Minibinder design against a DMP19 domain protein

The target was the DNA mimic protein DMP19 C-terminal domain-containing protein from Burkholderiales.

Target sequence: MEDLDYLLEVIKPWISKYLSHGAESLSQVEAVGVGVWLLDAEVNNGGFDQYYFNTRGVLALKTVQALRAIGAGEAASLLEAANKDVPILPLPDDREERIVKLEEIAESSRFASLETEYYSGREDRIALLAEYLRKSIDR

Starting binder: SRREEYKDVFKRLKELASPDDRKLIEKYEDFVFDLFDENGDDDVEEFADALIGQLVQVLKRRSKR

Computed backbone of the complex, before any changes:
């Protein structure tokens, strides 16, 4: 089974669990899968600003470790740097407060440069995540 | 509606796709609409936009090979 096909099947119920019951409902392996998948989807669509806005960064710290665990050390360093620019994690539940917090750092944040490195990175994060999950679940 | 807009996006992507890429697009489509059926619309819409962006990037990489 192709890596992306595998991920779409395995992670779908975990995303539903995350959306319905929150990040605290996820097991360690589920948090690795959901965390890395959410980061990749959000950053590829709208950068780190979109990632923090949509997810509030609830998994941001765990996802640094998740990226290292799957072998995506370059992406882990980028996310770790991005996390340090955000004044508080997780960001507020209130959407207007999140906008204000992210606007406060817009001029000082490294998001634009980190995004450039993320988009040009050579790590195959889809393959790395799929391999990790296969070893953790299916062996 | 936003659901109809997403249906149109996936329809257009499939019309342009190779047979293998069509299969992948259909899996993303199923993923998105299963989430709409199971969850609140607002949370799913933001995630759906991100998933479509990811899919487009994947398709671009496959066409270069």
């Amino acid at each position: 089974m192709e890596d992306l096909d595998y991920l779409l099947e395995v992670i779908k119920p975990w995303i539903s669990k995350y959306l319905s019951h929150g990040a605290e409902s996820l097991s360690q392996v589920e948090a690795v899968g959901v965390g890395v998948w959410l980061l990749d989807a959000e950053v590829n669509n709208g950068g780190f600003d979109q990632y923090y806005f949509n997810t509030r960064g609830v998994l941001a710290l765990k996802t640094v470790q998740a990226l290292r665990a799957i072998g995506a050390g370059e992406a882990a360093s980028l996310l770790e740097a991005a996390n340090k620019d955000v004044p508080i994690l997780p960001l507020p539940d209130d959407r207007e407060e999140r906008i204000v917090k992210l606007e406060e750092i817009a001029e000082s944040s490294r998001f634009a440069s980190l995004e450039t490195e993320y988009y040009s990175g050579r790590e195959d994060r889809i393959a790395l995540l799929a391999e990790y999950l296969r070893k953790s679940i299916d062996r | 509606s936003r659901r109809e807009e997403y249906k149109d996006v996936f329809k257009r992507l499939k019309e342009l796709a190779s047979p293998d890429d069509r299969k992948l697009i259909e899996k993303y489509e199923d993923f998105v609409f299963d989430l709409f059926d199971e969850n609140g619309d607002d949370d799913v819409e933001e995630f759906a936009d991100a998933l479509i962006g990811q899919l487009v990037q994947v398709l671009k990489r496959r066409s270069k090979r």

All structures, and all verdicts on whether a mutation strengthened, weakened or preserved binding, were computed rather than measured.

Design 1. When the binder carried K23E, its predicted affinity held steady. This charge reversal lay in the binder's second helix, where neither lysine nor glutamate kept a lasting contact with the target. The starting sequence remained the current lead.

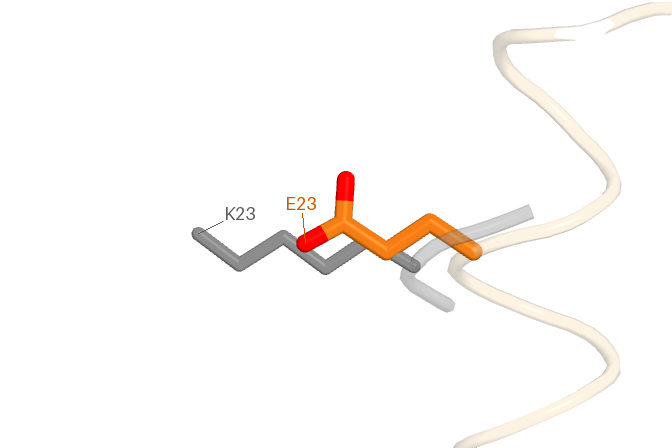
K23E, with no target residue near enough to draw; close-ups show the old side chain in gray, the new one in orange and target residues in blue. The close-ups each come from a single predicted structure, whose polar contacts are dashed; the text follows the consensus of the predictions, so the two can differ.

Design 2. On prediction, E46Y made binding no different. Glu46, in the binder's third helix, had rested against target Asn54 and formed a salt bridge with target Arg95. Tyrosine gave up that charge, but the model could not place it reliably, so what it offered in exchange was unknown. The mutation was not kept.

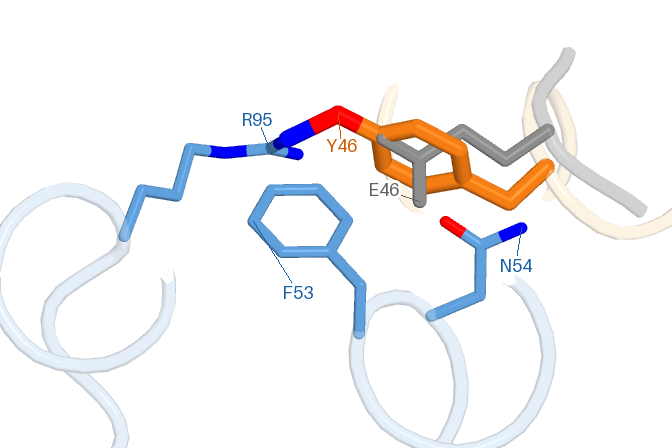
E46Y with target Phe53, Asn54 and Arg95.

Design 3. With L24Y installed, the design was modelled as an equivalent binder. Leu24, in the second helix, had made a hydrophobic contact with target Leu4. The position of the larger tyrosine was uncertain, leaving no structural explanation, and leucine stayed.

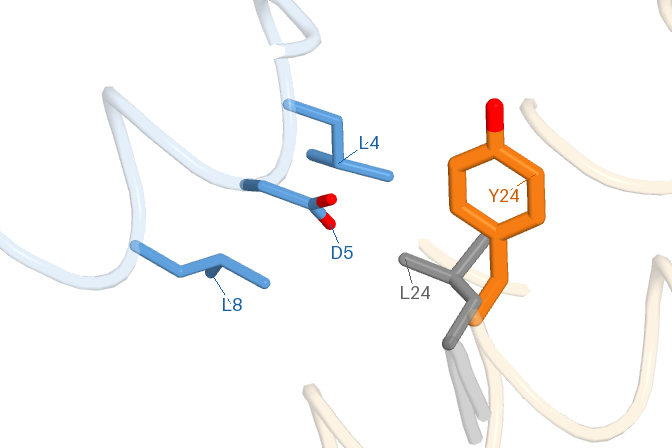
L24Y with target Leu4, Asp5 and Leu8.

Design 4. According to the structural model, D20E left binding unaffected. The mutation lengthened an acidic side chain in the second helix, but neither version engaged the target consistently. Asp20 was retained.

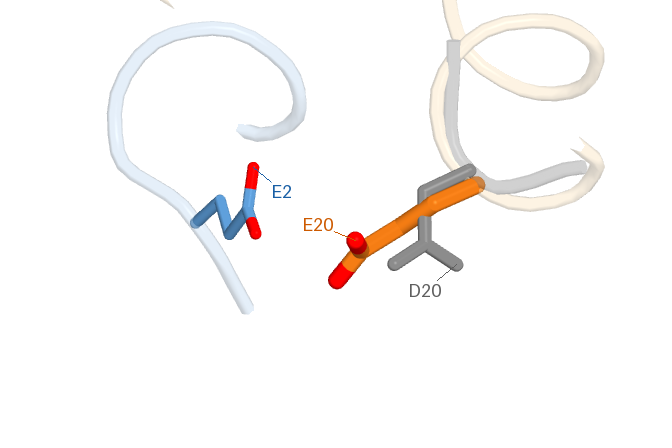
D20E with target Glu2.

Design 5. Next came K27R, which did not change predicted binding. Lys27, in the second helix, had lain against target Asp5 and formed salt bridges with it and Glu9. Arginine kept the bridge to Glu9 and hydrogen-bonded to the Asp5 backbone, apparently an even trade between basic residues. It was not adopted.

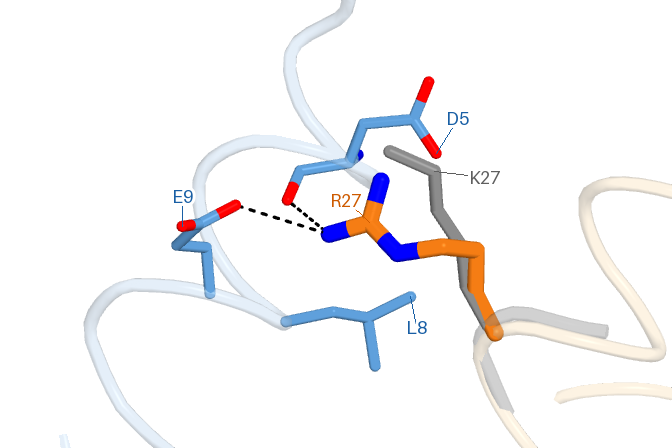
K27R with target Asp5, Leu8 and Glu9.

Design 6. The A50L mutant looked like an improvement in the prediction. Ala50, in the third helix, had touched target Ala41 and Glu42; leucine kept those contacts and also reached Trp37, probably filling space that a methyl group left empty. Elsewhere, binder Phe31 gained target Ile11, and binder Gln57 hydrogen-bonded to the backbone of target Asn44. Binder Glu46 lost target Asn54, while binder Gln54 lost its hydrogen bond to target Asp40 and its contact with Ala41. This design became the current lead.

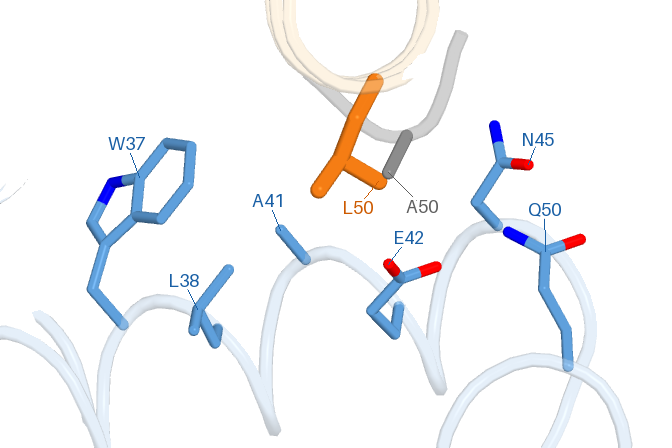
A50L with target Trp37, Leu38, Ala41, Glu42, Asn45 and Gln50.

Design 7. When the current lead carried E46Y, its predicted affinity rose. The salt bridge from Glu46 to target Arg95 gave way to a tyrosine that hydrogen-bonded to target Glu42 and lay against both Glu42 and Asn54. Binder Phe47 gained target Tyr18 and Leu19, while binder Asn39 lost a hydrogen bond to target Ser16. The same mutation had been neutral in design 2, so Leu50, one helical turn away, may have helped the ring settle. A50L/E46Y became the current lead.

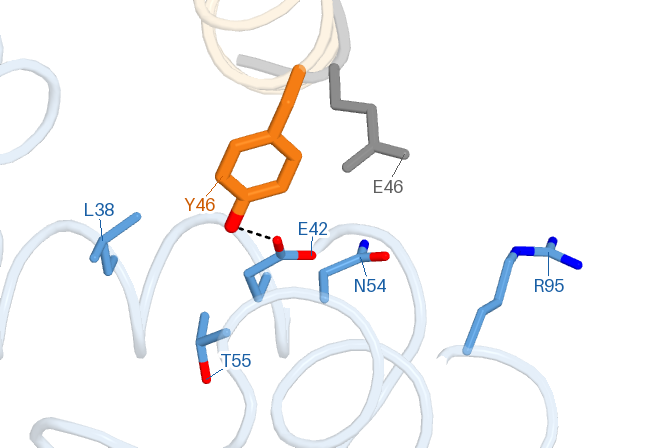
E46Y with target Leu38, Glu42, Asn54, Thr55 and Arg95.

Design 8. By the calculation, E38L made binding neither stronger nor weaker. Glu38, in the second helix, had hydrogen-bonded to target Ser16, which leucine only grazed. Binder Asn39 picked up hydrogen bonds to Ser16 and its backbone, and binder Asp34 settled against target Lys12, perhaps making up the loss. Glu38 stayed.

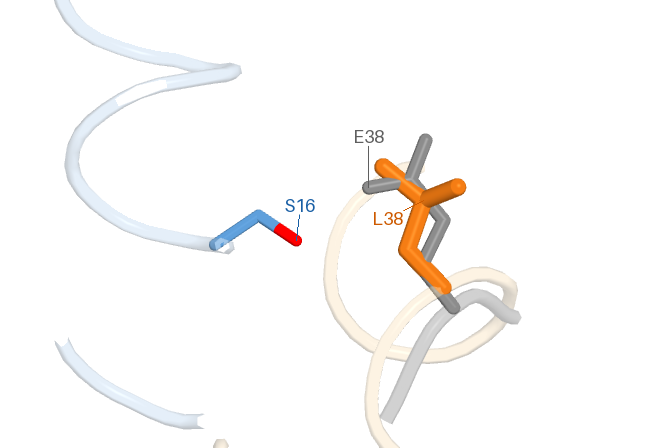
E38L with target Ser16.

Design 9. With K27N in place, the binder was predicted to match the current lead. Lysine's contact with target Asp5 and salt bridge to Glu9 were replaced by a hydrogen bond to Asp5, and binder Asp34 again leaned on target Lys12. The result suggested that positive charge was dispensable at position 27. The mutation was set aside.

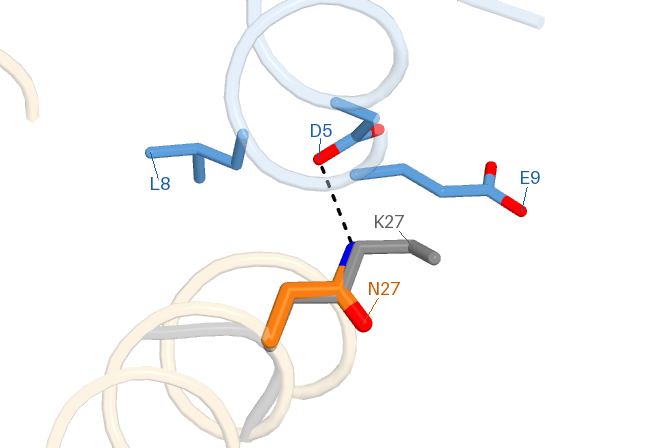
K27N with target Asp5, Leu8 and Glu9.

Design 10. In the structural model, N39H increased binding. Asn39, in the loop between the second and third helices, had touched target Leu19 and hydrogen-bonded to Ser20. Histidine kept the Leu19 contact and both lay against and hydrogen-bonded to Ser16. Its flat, polar ring plausibly suited a patch that mixed hydroxyl and hydrocarbon groups. A50L/E46Y/N39H became the current lead.

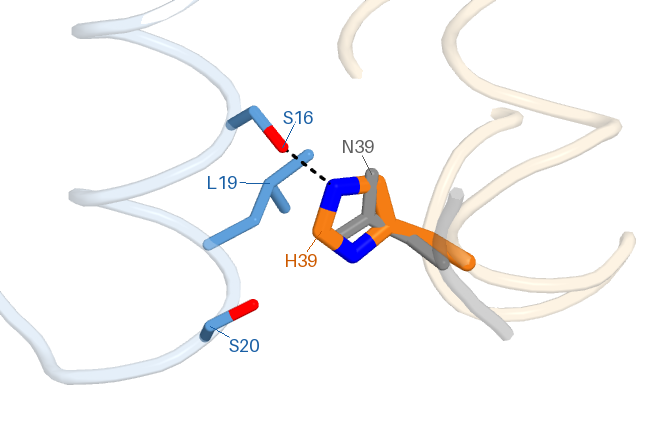
N39H with target Ser16, Leu19 and Ser20.

Design 11. Then came R61L, which made no difference to computed binding. Neither arginine nor leucine, late in the third helix, stayed in touch with the target, so the added hydrophobic surface apparently had no partner. Arg61 was retained.

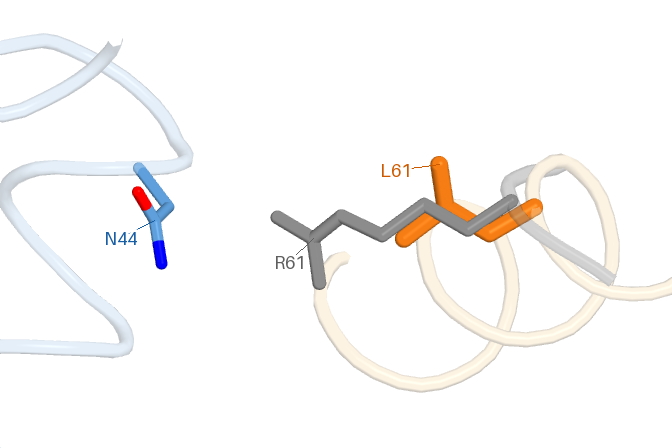
R61L with target Asn44.

Design 12. The D43E mutant looked like a wash in the prediction. Both acidic side chains, early in the third helix, merely brushed target Leu19. Binder His39 gained a hydrogen bond to target Ser20 without any evident benefit, and Asp43 stayed.

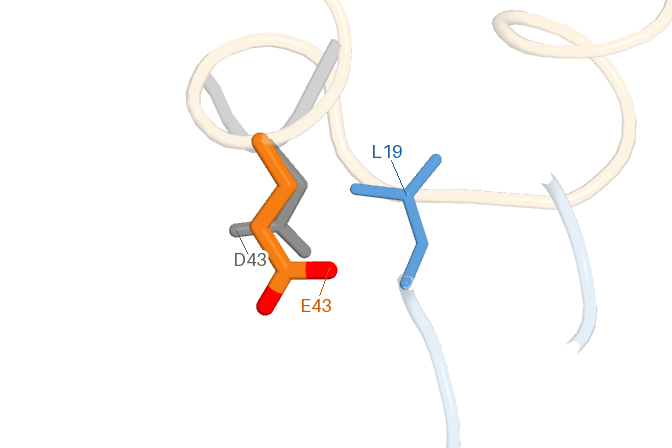
D43E with target Leu19.

Design 13. With the binder carrying Q57L, its expected affinity stayed level. Gln57, in the third helix, had only skimmed target Asn44 in the current lead, whereas leucine rested against it. A nonpolar contact with a polar amide probably offered little, and the mutation was not kept.

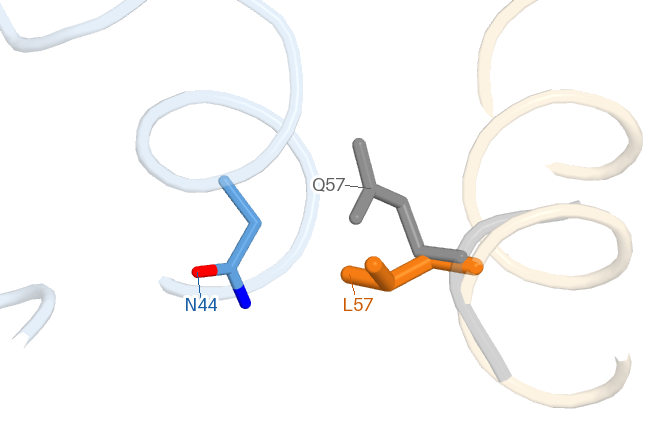
Q57L with target Asn44.

Design 14. On prediction, Q54L made binding much weaker. Binder Gln54, in the third helix, had both lain against target Trp37 and hydrogen-bonded to it. A leucine side chain cannot form that bond, a possible cause of the drop, although its placement was too uncertain to confirm this. Gln54 was retained.

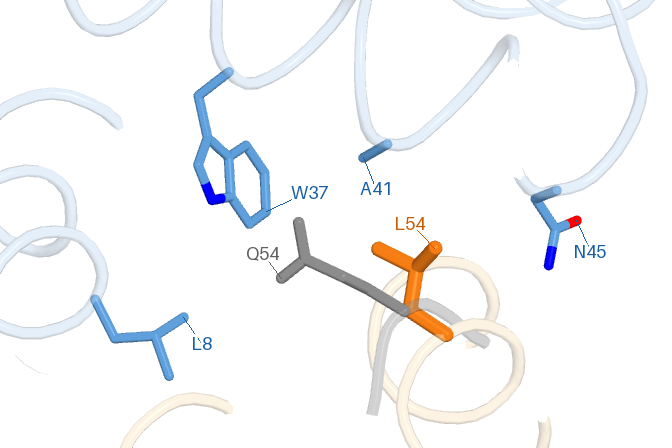
Q54L with target Leu8, Trp37, Ala41 and Asn45.

Design 15. With K27I installed, the design was computed to be a superior binder. In the current lead, Lys27 had touched target Asp5 and Leu8 but no longer held a salt bridge. Isoleucine touched the same residues, so the contacts alone did not explain the gain. A compact nonpolar group may have suited the edge of Leu8 better than lysine, arginine or asparagine, all of them polar. A50L/E46Y/N39H/K27I became the current lead.

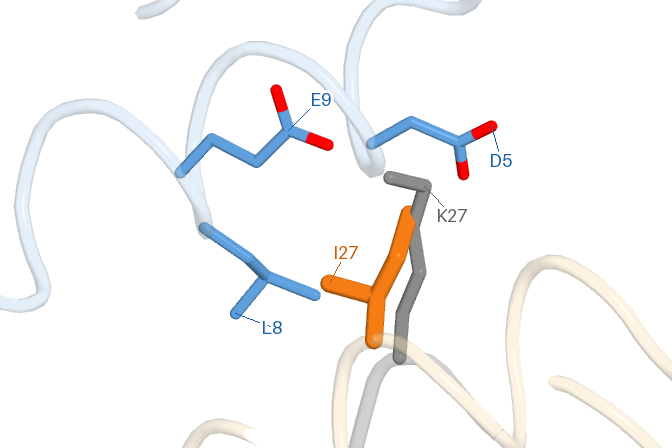
K27I with target Asp5, Leu8 and Glu9.

Design 16. According to the model, L51Y sharply decreased binding. Leu51, in the third helix, had sat against target Trp37, and tyrosine reached Leu8 as well. However, binder Phe31 lost target Ile11 and Ile15 and met Glu9 instead. The bulkier ring had probably pushed Phe31 off its hydrophobic partners. Leu51 stayed.

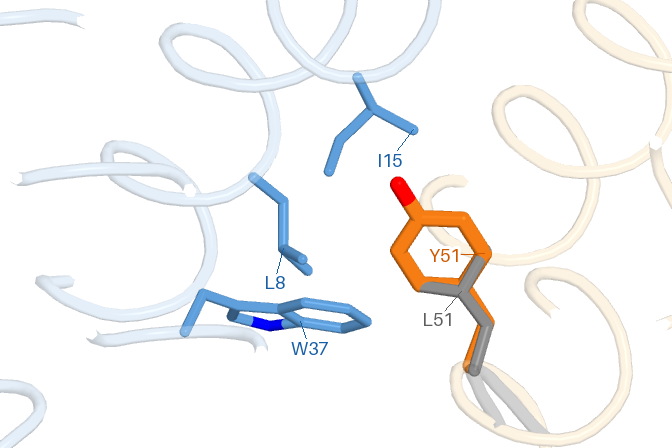
L51Y with target Leu8, Ile15 and Trp37.

Design 17. Attention turned to L50I, which greatly hurt predicted binding. Like leucine, isoleucine touched target Trp37 and Glu42, but it exchanged Ala41 for Asn45. Binder Phe47 gained target Leu38, while binder Phe31 lost target Ile11. Since the two side chains are isomers, shape was the likely cause: branching next to the backbone may have kept the helix from seating as before. Leu50 was retained.

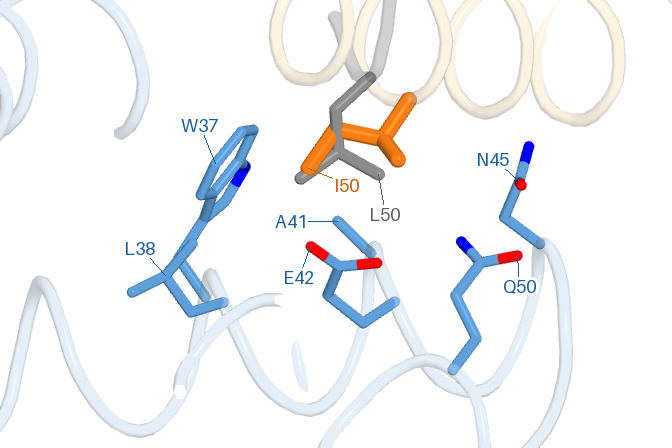
L50I with target Trp37, Leu38, Ala41, Glu42, Asn45 and Gln50.

The best design overall was design 15, K27I/N39H/E46Y/A50L. It was predicted to bind far better than the starting sequence, and its interface was modelled with confidence.

Final binder: SRREEYKDVFKRLKELASPDDRKLIEIYEDFVFDLFDEHGDDDVEYFADLLIGQLVQVLKRRSKR

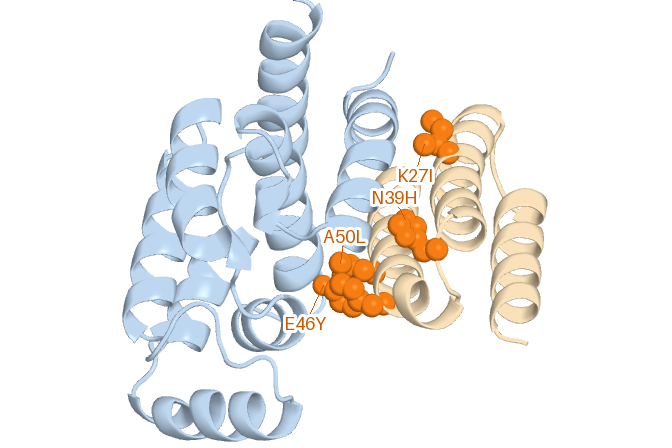
The final complex, with the target in pale blue, the binder in pale orange and side chains that differ from the start as orange spheres.

The predictions favored a closely fitted hydrophobic center, supplied by the binder's second and third helices. Binder Phe31 covered target Leu8, Ile11, Lys12 and Ile15, and binder Phe47 covered target Ile15, Tyr18, Leu19 and Trp37. Binder Leu24, Tyr28, Leu35 and Val58 extended this surface over target Leu4, Leu8 and Ile15. Around target Trp37, the preferred binder residues were leucine at 50 and 51 and a hydrogen-bonding glutamine at 54.

Toward the edges, the models favored nonpolar isoleucine at binder position 27, beside target Leu8, and rings able to both pack and hydrogen-bond elsewhere: histidine at 39 for target Ser16 and Leu19, and tyrosine at 46 for target Glu42 and Asn54, the latter helping only once Leu50 was present. Binder Lys23 and Asp34 formed salt bridges with target Asp5 and Lys12 in the final model, though their contribution there was untested.

The changes to avoid, on these predictions, all lay around target Trp37: a β-branched isoleucine at binder position 50, a bulky tyrosine at 51 and a nonpolar leucine at 54. The substitutions tried at binder positions 20, 23, 24, 38, 43, 57 and 61 brought no predicted gain.